# Replacements in a nanobody against ChrR

The target is the transcription negative regulator ChrR from Gammaproteobacteria.

Target sequence: MLEQEALLARHQWEPLAEGVFIATLYASGEEGPRAALLHYLPGARVANHLHRGFEHILILHGSQQDGAVTYGVGDLVIHRPGTGHDILSVEGCIALGIWEKPVQF

Starting nanobody, numbered sequentially: QLQLVESGGGLVQAGGSMRLSCAASGSISGYVMGWHRQAPGKQRELVAAITSFGTKYDDSVKGRFTISRDNTKNTVYLQMNSLKVEDTAVYYCARAVSLFSDEADYWGQGTQVTVSS

Computed backbone of the complex, before any changes:
Amino acid sequence: MLEQEALLARHQWEPLAEGVFIATLYASGEEGPRAALLHYLPGARVANHLHRGFEHILILHGSQQDGAVTYGVGDLVIHRPGTGHDILSVEGCIALGIWEKPVQF
Amino acid sequence: QLQLVESGGGLVQAGGSMRLSCAASGSISGYVMGWHRQAPGKQRELVAAITSFGTKYDDSVKGRFTISRDNTKNTVYLQMNSLKVEDTAVYYCARAVSLFSDEADYWGQGTQVTVSS
């Protein structure tokens, strides 16, 4: 498992939302598959969004809440197309995301 | 440093379509790009924003407007369908601070869109 400090230092992060940063690993055009790391500062949220394709999330550090469920390090979460959710990270987290398509807020 | 130049505005009948373009003088890859609009007597408001992660639309335009970009041409687009009189505004291209912020590092000069009944 990569250390949190090393992951943060090894990637170029860009702001996505207040307290949420994204580091793109690959993207296939504007509508195709992509993968990225997401870094939530403590207390940060990603607003409710629609999954247009499958979303795979692997928690690398910390945890995030999806409704009443909390996911922690090593959890792999898969969301089907047509579903939506918002995410809160009370303690902060780093997650790997893999998407078939970009989401829609 | 970065220059954003909007084009494609004009007069259109309600129910019609129009496509706006925003040419950037430098790379837009890796940034949050967006369209804002300002109607007469109103505050400037976010219309749509695009990142590699996803897109955001104001509720008043969801299903009617589509933001897209071509990073190889450093160009952002706004496809506007089913236009309404209330869509009349000056539309500005921007490089936003983040997906949900009204603040921007750079603004274009704007292009007028007028929707007639």
């Amino acid at each position: 498992m990569l250390e949190q400090e090393a992951l943060l230092a090894r990637h170029q992060w860009e702001p996505l939302a207040e307290g949420v940063f994204i580091a793109t690993l690959y993207a296939s055009g504007e509508e195709g598959p992509r993968a990225a790391l997401l870094h939530y500062l403590p207390g940060a949220r990603v607003a409710n969004h629609l999954h247009r394709g499958f979303e795979h999330i692997l928690i690398l550090h910390g945890s995030q809440q999806d409704g009443a469920v909390t996911y922690g390090v090593g959890d792999l979460v898969i969301h089907r197309p047509g579903t939506g959710h918002d995410i809160l990270s009370v303690e902060g987290c780093i997650a790997l995301g893999i998407w078939e398509k970009p989401v829609q807020f | 440093q970065l220059q954003l130049v909007e084009s494609g505005g004009g007069l259109v009948q309600a129910g019609g379509s129009m496509r706006l373009s925003c040419a950037a003088s430098g790379s837009i890859s890796g940034y949050v790009m967006g369209w804002h609009r300002q109607a007469p007597g109103k505050q400037r408001e976010l219309v749509a924003a695009i990142t590699s992660f996803g897109t955001k639309y104001d509720d008043s335009v969801k299903g009617r407007f589509t933001i897209s970009r071509d990073n190889t041409k450093n160009t952002v687009y706004l496809q506007m369908n089913s236009l309404k009189v209330e869509d009349t505004a000056v539309y500005y291209c921007a490089r936003a601070v983040s997906l949900f912020s009204d603040e921007a590092d750079y603004w274009g000069q704007g292009t007028q869109v007028t929707v007639s009944s």

Every structure and binding effect described here is computed, not measured.

## Isoleucine in place of Thr51, threonine in place of Ser98

The starting nanobody has no reliable placement, so these residues' contacts are unknown. Do the replacements weaken or strengthen predicted binding?

Prediction: They strengthen it, making this variant the incumbent, the best design so far. In CDR2, Ile51 grazes target Pro15, Leu16 and Ile22; in CDR3, Thr98 rests against target Leu16 and Ala17. Added nonpolar surface at either position may help.

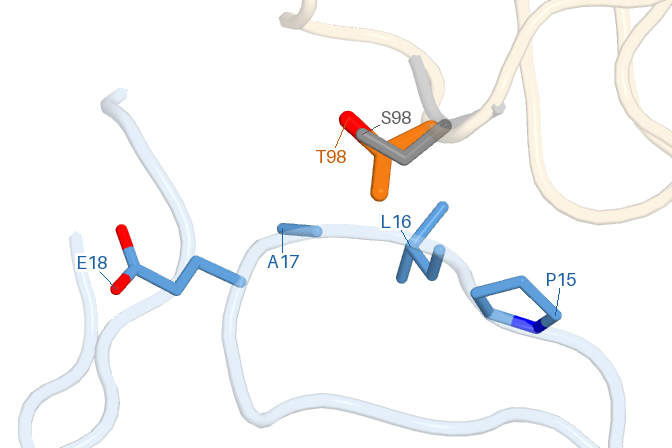
Threonine (orange) in place of Ser98 (gray), beside target Pro15 to Glu18 (blue). These views use one predicted model apiece and draw its polar contacts as dashes; the text follows the consensus of the predictions, so the two can differ.

## Leucine in place of Phe100

Phe100 in CDR3 contacts target Ala17, Ala47 and Phe105. How should this variant rank against the incumbent?

Prediction: Above it, so leucine is kept. Leu100 meets target Leu16, Ala17 and Phe105, with a backbone hydrogen bond to Leu16. Binder Ser52 trades bonds to target Thr24 and Arg34 for bonds to Glu14. The smaller side chain may let the backbones approach.

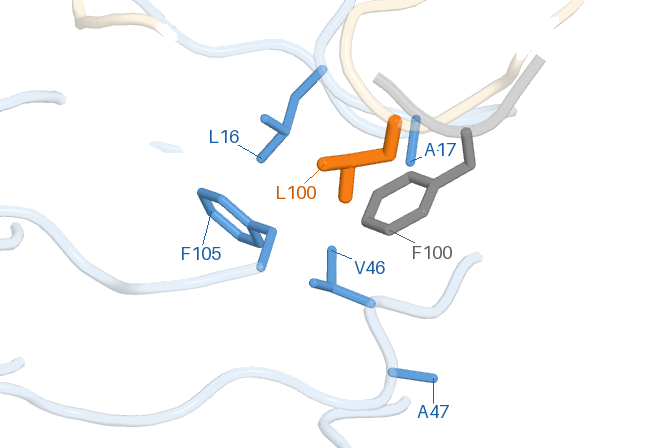
Leucine in place of Phe100, near target Leu16, Ala17 and Phe105.

## Tyrosine in place of Phe53

Phe53 in CDR2 nestles among target Ile22, Arg34, Ala36 and Trp99, its backbone hydrogen-bonded to Thr24 and Arg34. Does the modelled binder become less sticky?

Prediction: Yes, far less, with no dependable pose. The added hydroxyl may not fit this incumbent's arrangement.

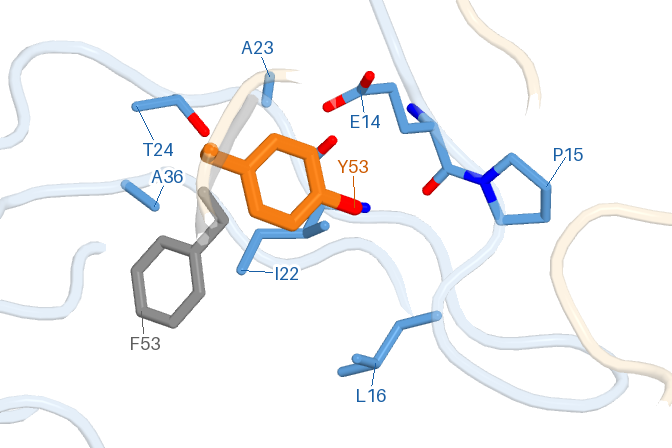
Tyrosine in place of Phe53, overlaid on the earlier pose near target Ile22 and Thr24.

## Asparagine in place of Phe53

Phe53 still occupies that largely nonpolar pocket. Is predicted binding lower or higher after this replacement?

Prediction: Much lower, and placement becomes uncertain. A small polar amide probably cannot reproduce the ring's packing.

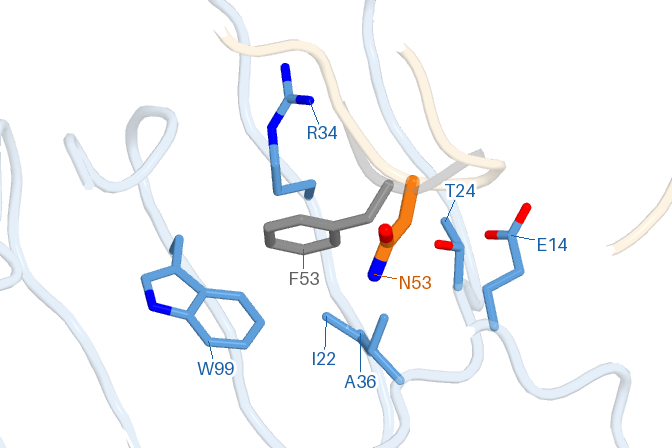
Asparagine in place of Phe53, overlaid on the earlier pose near target Ile22 and Trp99.

## Serine in place of Thr98

Thr98 lies against target Pro15, Leu16 and Ala17. Does serine weaken or strengthen predicted binding?

Prediction: Neither; it is about steady, and threonine stays. Serine keeps the same contacts, suggesting that threonine's methyl group adds little.

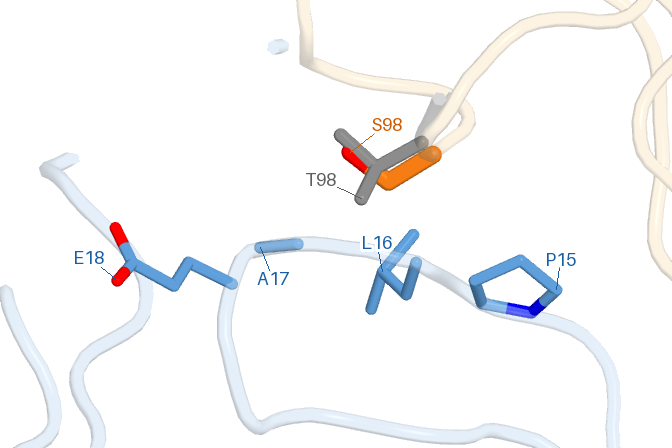
Serine in place of Thr98, beside target Pro15 to Glu18.

## Threonine in place of Gly30, alanine in place of Val32

In CDR1, Gly30 skims target Trp13, Glu14 and Pro15, while Val32 presses on Pro15. Where should this variant rank?

Prediction: Above the incumbent; both replacements carry forward. Thr30 reaches target Gln12, and Ala32 only brushes target Pro15. The new contact, reduced crowding or both could be responsible.

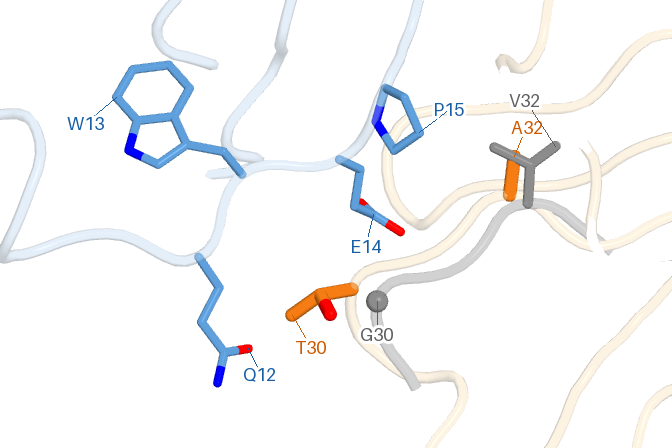
Threonine in place of Gly30 and alanine in place of Val32, beside target Gln12 to Pro15.

## Valine in place of Ala32, serine in place of Thr98

Ala32 brushes target Pro15, and Thr98 covers target Pro15 to Ala17. Does the modelled binder become less sticky?

Prediction: Yes. Val32 presses on target Pro15 again, and Ser98 preserves threonine's contacts. Since serine alone was about neutral, valine's bulk is the likelier cause.

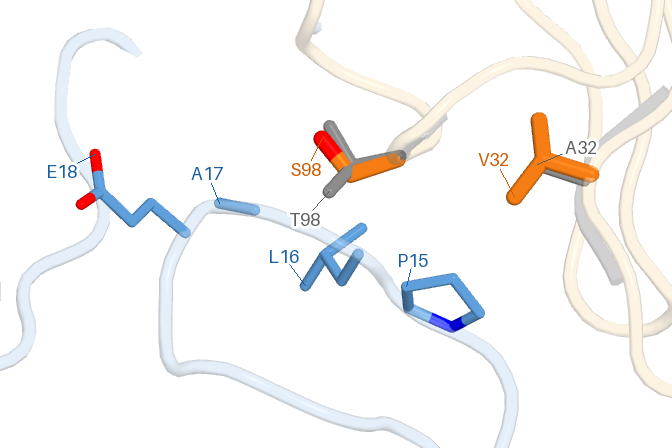
Valine in place of Ala32 and serine in place of Thr98, beside target Pro15 to Glu18.

## Tyrosine in place of Thr30, serine in place of Phe53

Thr30 touches target Gln12, and Phe53 fills the pocket. Is predicted binding lower or higher afterward?

Prediction: Much lower, without a credible pose. Losing the pocket's ring is a plausible cause, though Tyr30 may contribute.

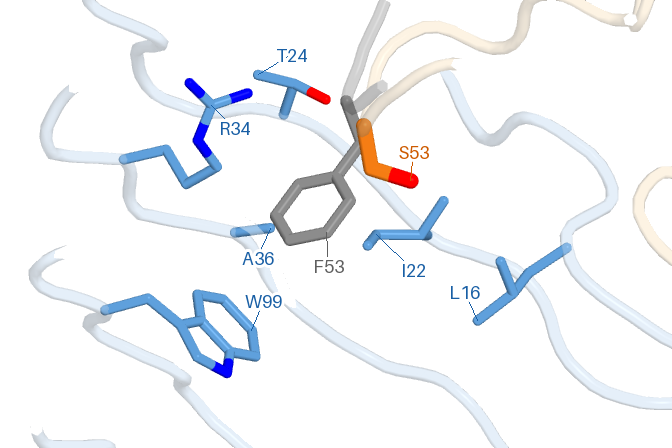
Serine in place of Phe53, overlaid on the earlier pose near target Ile22 and Trp99.

## Serine in place of Ile51, tyrosine in place of Phe53

Ile51 now leans on target Glu14, with Phe53 in the pocket. Do these replacements weaken or strengthen predicted binding?

Prediction: They weaken it greatly. The binder shifts: Ser51 has no stable contact, Ser52 loses its bonds to target Glu14, and Tyr53 meets target Leu16, Ile22, Trp99, Val103 and Phe105. Isoleucine may be needed to position the loop.

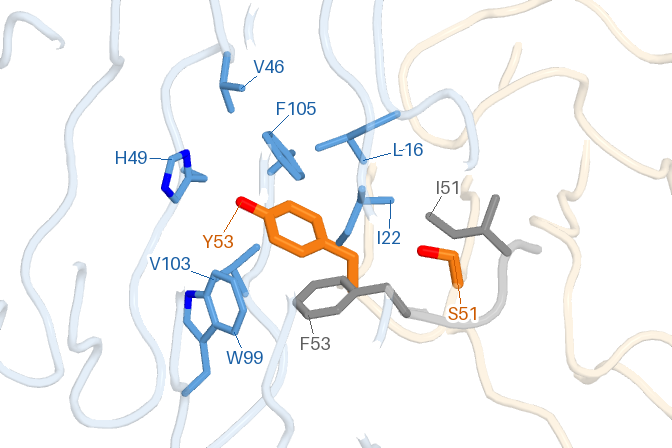
Serine in place of Ile51 and tyrosine in place of Phe53, with target Trp99, Val103 and Phe105.

## Lysine in place of Ile51

Ile51 adjoins the target's negatively charged Glu14. How should the lysine variant rank?

Prediction: Far below the incumbent, with no trustworthy placement. Isoleucine's shape and nonpolar character apparently matter more than a possible charge pair.

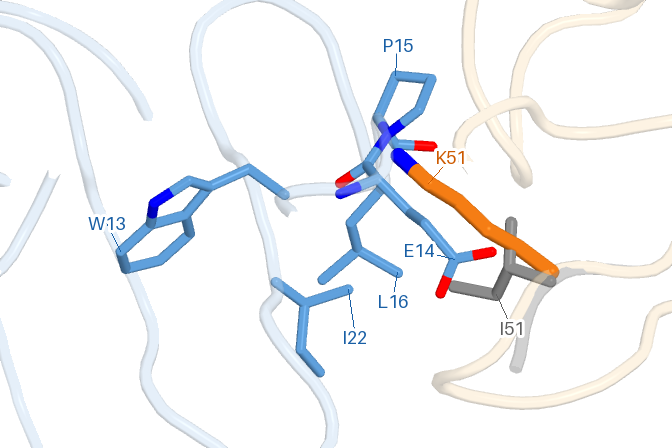
Lysine in place of Ile51, overlaid on the earlier pose near target Glu14.

## Aspartate in place of Phe53

Phe53 touches the target's positive Arg34 as well as Ile22, Ala36 and Trp99. Does the modelled binder become less sticky?

Prediction: Yes, far less, and its pose is unresolved. Burying a charge among nonpolar groups probably costs more than the arginine could repay.

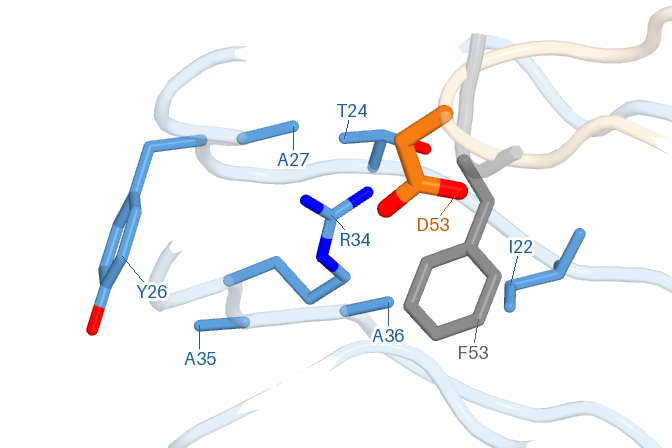
Aspartate in place of Phe53, overlaid on the earlier pose near target Ile22 and Arg34.

## Serine in place of Thr30, tyrosine in place of Ala32

Thr30 contacts target Gln12, while Ala32 scarcely reaches target Pro15. Is predicted binding lower or higher afterward?

Prediction: Much lower, with no convincing placement. Tyrosine may be too large here, though its effect is not isolated.

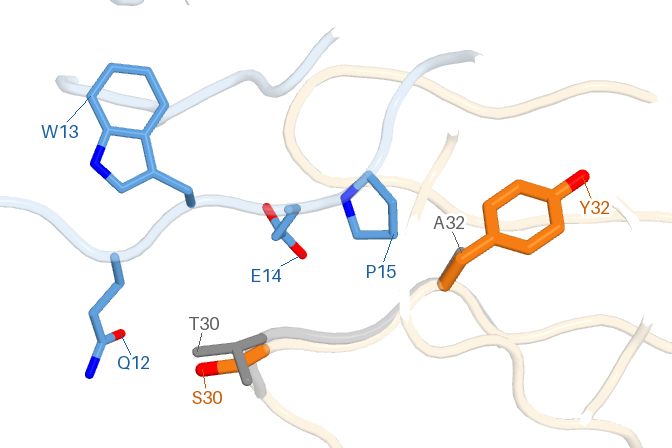
Serine in place of Thr30 and tyrosine in place of Ala32, overlaid on the earlier pose near target Gln12 to Pro15.

## Phenylalanine in place of Ala32

Ala32 makes only glancing contact with target Pro15. Does phenylalanine weaken or strengthen predicted binding?

Prediction: It weakens it sharply, leaving no reliable pose. Together with the valine and tyrosine variants, this suggests that room here is limited.

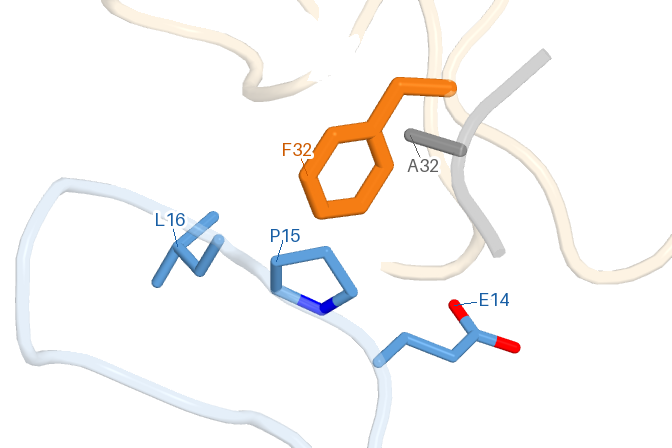
Phenylalanine in place of Ala32, with target Glu14, Pro15 and Leu16.

## Methionine in place of Ile51

Ile51 rests on target Glu14. Where should this variant rank?

Prediction: Far below the incumbent. Met51 touches both Glu14 and Ile22 of the target, so the contacts do not explain the drop.

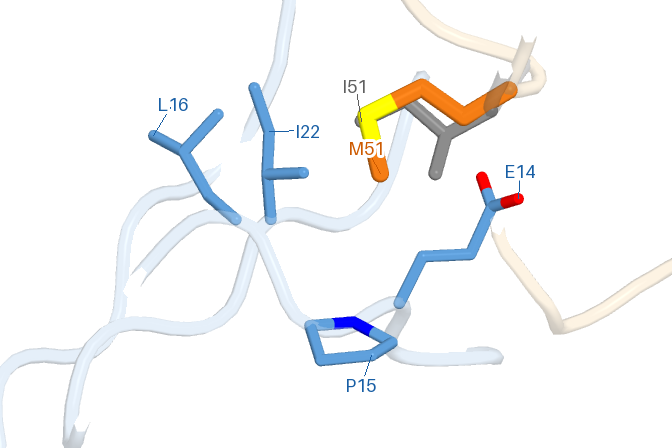
Methionine in place of Ile51, near target Glu14 and Ile22.

## Tyrosine in place of Phe53, alongside Thr30 and Ala32

Phe53 still contacts target Ile22, Arg34, Ala36 and Trp99. Does tyrosine make this incumbent less sticky in the model?

Prediction: No, stickier, and it is kept. Tyr53 exchanges target Ala36 for Pro102 and Phe105 and hydrogen-bonds to the backbone of target Val103, plausibly satisfying its hydroxyl.

This replacement fared badly with binder Gly30 and Val32, so its value appears to depend on CDR1. The result also implicates Ser51 in the earlier paired variant's decline.

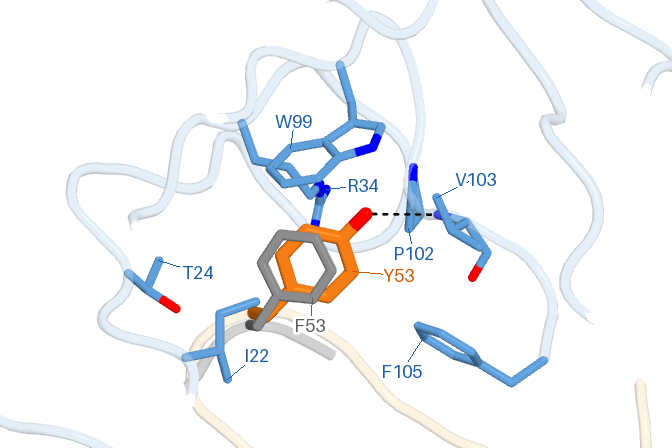
Tyrosine in place of Phe53, among target Trp99, Pro102, Val103 and Phe105.

## Methionine in place of Tyr31, isoleucine in place of Leu99

Tyr31 grazes target Glu14 and Pro15. Leu99 contacts target Leu16 and Phe105 and bonds backbone to backbone with Pro15 and Leu16. Is predicted binding lower or higher afterward?

Prediction: Higher; both replacements carry forward. Their contacts are unchanged, while binder Lys56 now reaches target Phe105. A subtle adjustment in fit is possible, but neither replacement can be credited alone.

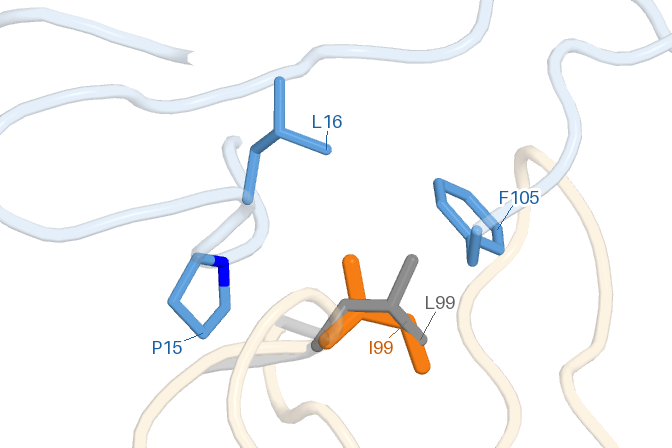
Isoleucine in place of Leu99, near target Pro15, Leu16 and Phe105.

## Isoleucine in place of Tyr53, proline in place of Gly54

Tyr53 fills the pocket, and Gly54 lightly touches target Arg34 and Phe105. Do these replacements weaken or strengthen predicted binding?

Prediction: They weaken it severely, leaving placement uncertain. Ring loss, proline's backbone constraint or both may disrupt CDR2.

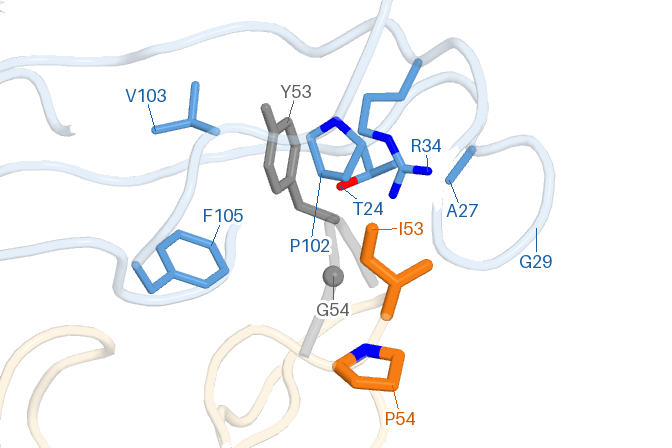
Isoleucine in place of Tyr53 and proline in place of Gly54, overlaid on the earlier pose near target Arg34 and Phe105.

## Leucine in place of Tyr53, serine in place of Thr98

Tyr53 bonds to target Val103 from the pocket; Thr98 covers target Pro15 to Ala17. How should this variant rank?

Prediction: Below the incumbent. Leu53 retains much of the packing but loses target Pro102 and bonds to Val103 through its backbone instead. Ser98 keeps threonine's contacts, while binder Leu100 loses its packing against target Leu16. The missing tyrosine is the likelier cause.

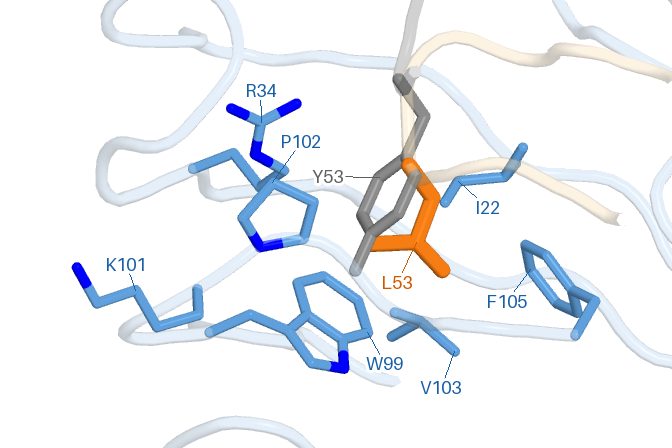
Leucine in place of Tyr53, near target Trp99, Val103 and Phe105.

## Isoleucine in place of both Lys56 and Leu100

Both residues touch target Phe105; Leu100 also contacts target His49 and Leu16, bonding to the latter's backbone. Does the modelled binder become less sticky?

Prediction: Yes, far less, with no dependable pose. Branching next to the backbone may distort either loop.

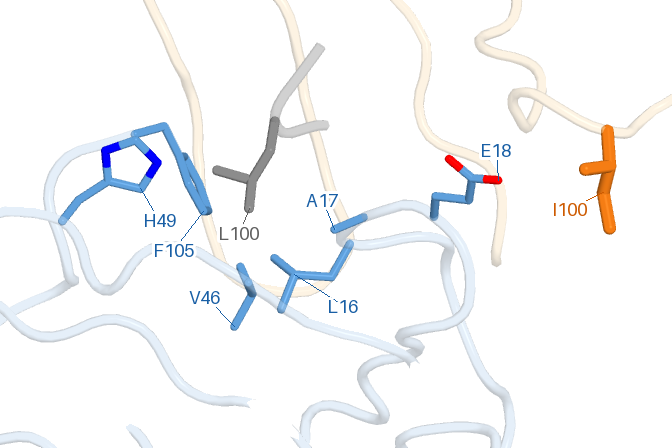
Isoleucine in place of Leu100, overlaid on the earlier pose near target Leu16, His49 and Phe105.

## What ChrR wants from a binder

The final incumbent carries Thr30, Met31, Ala32, Ile51, Tyr53, Thr98, Ile99 and Leu100. It has a confidently modelled interface and is predicted to bind far better than the start.

Final sequence: QLQLVESGGGLVQAGGSMRLSCAASGSISTMAMGWHRQAPGKQRELVAAIISYGTKYDDSVKGRFTISRDNTKNTVYLQMNSLKVEDTAVYYCARAVTILSDEADYWGQGTQVTVSS

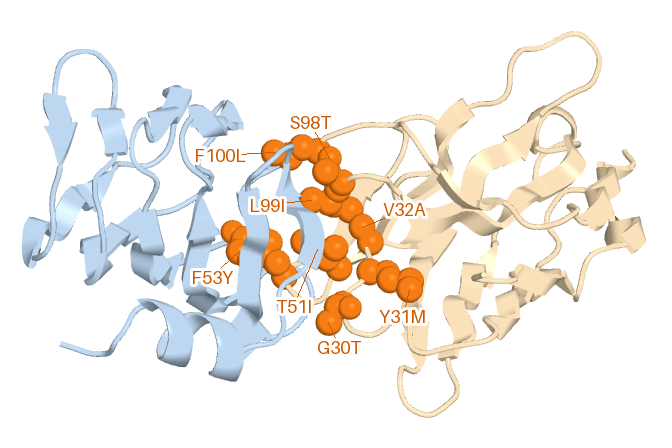
The final complex, with the target pale blue, the binder pale orange and changed side chains as orange spheres.

In CDR2, the predictions favor an aromatic ring at binder position 53 against target Ile22, Arg34 and Trp99, with tyrosine preferred once the binder has Thr30 and Ala32. Target Glu14 is held by binder Ile51's packing, Ser52's hydrogen bonds and a salt bridge from framework Arg69.

In CDR3, they favor threonine or serine at 98, followed by nonpolar Ile99 and Leu100, which pair with the backbone of the target's Leu16 strand and lie against its Phe105.

They argue against bulk at binder position 32, small polar or charged residues at 53, and serine, lysine or methionine at 51. The pairs Ile53 with Pro54 and Ile56 with Ile100 are also disfavored.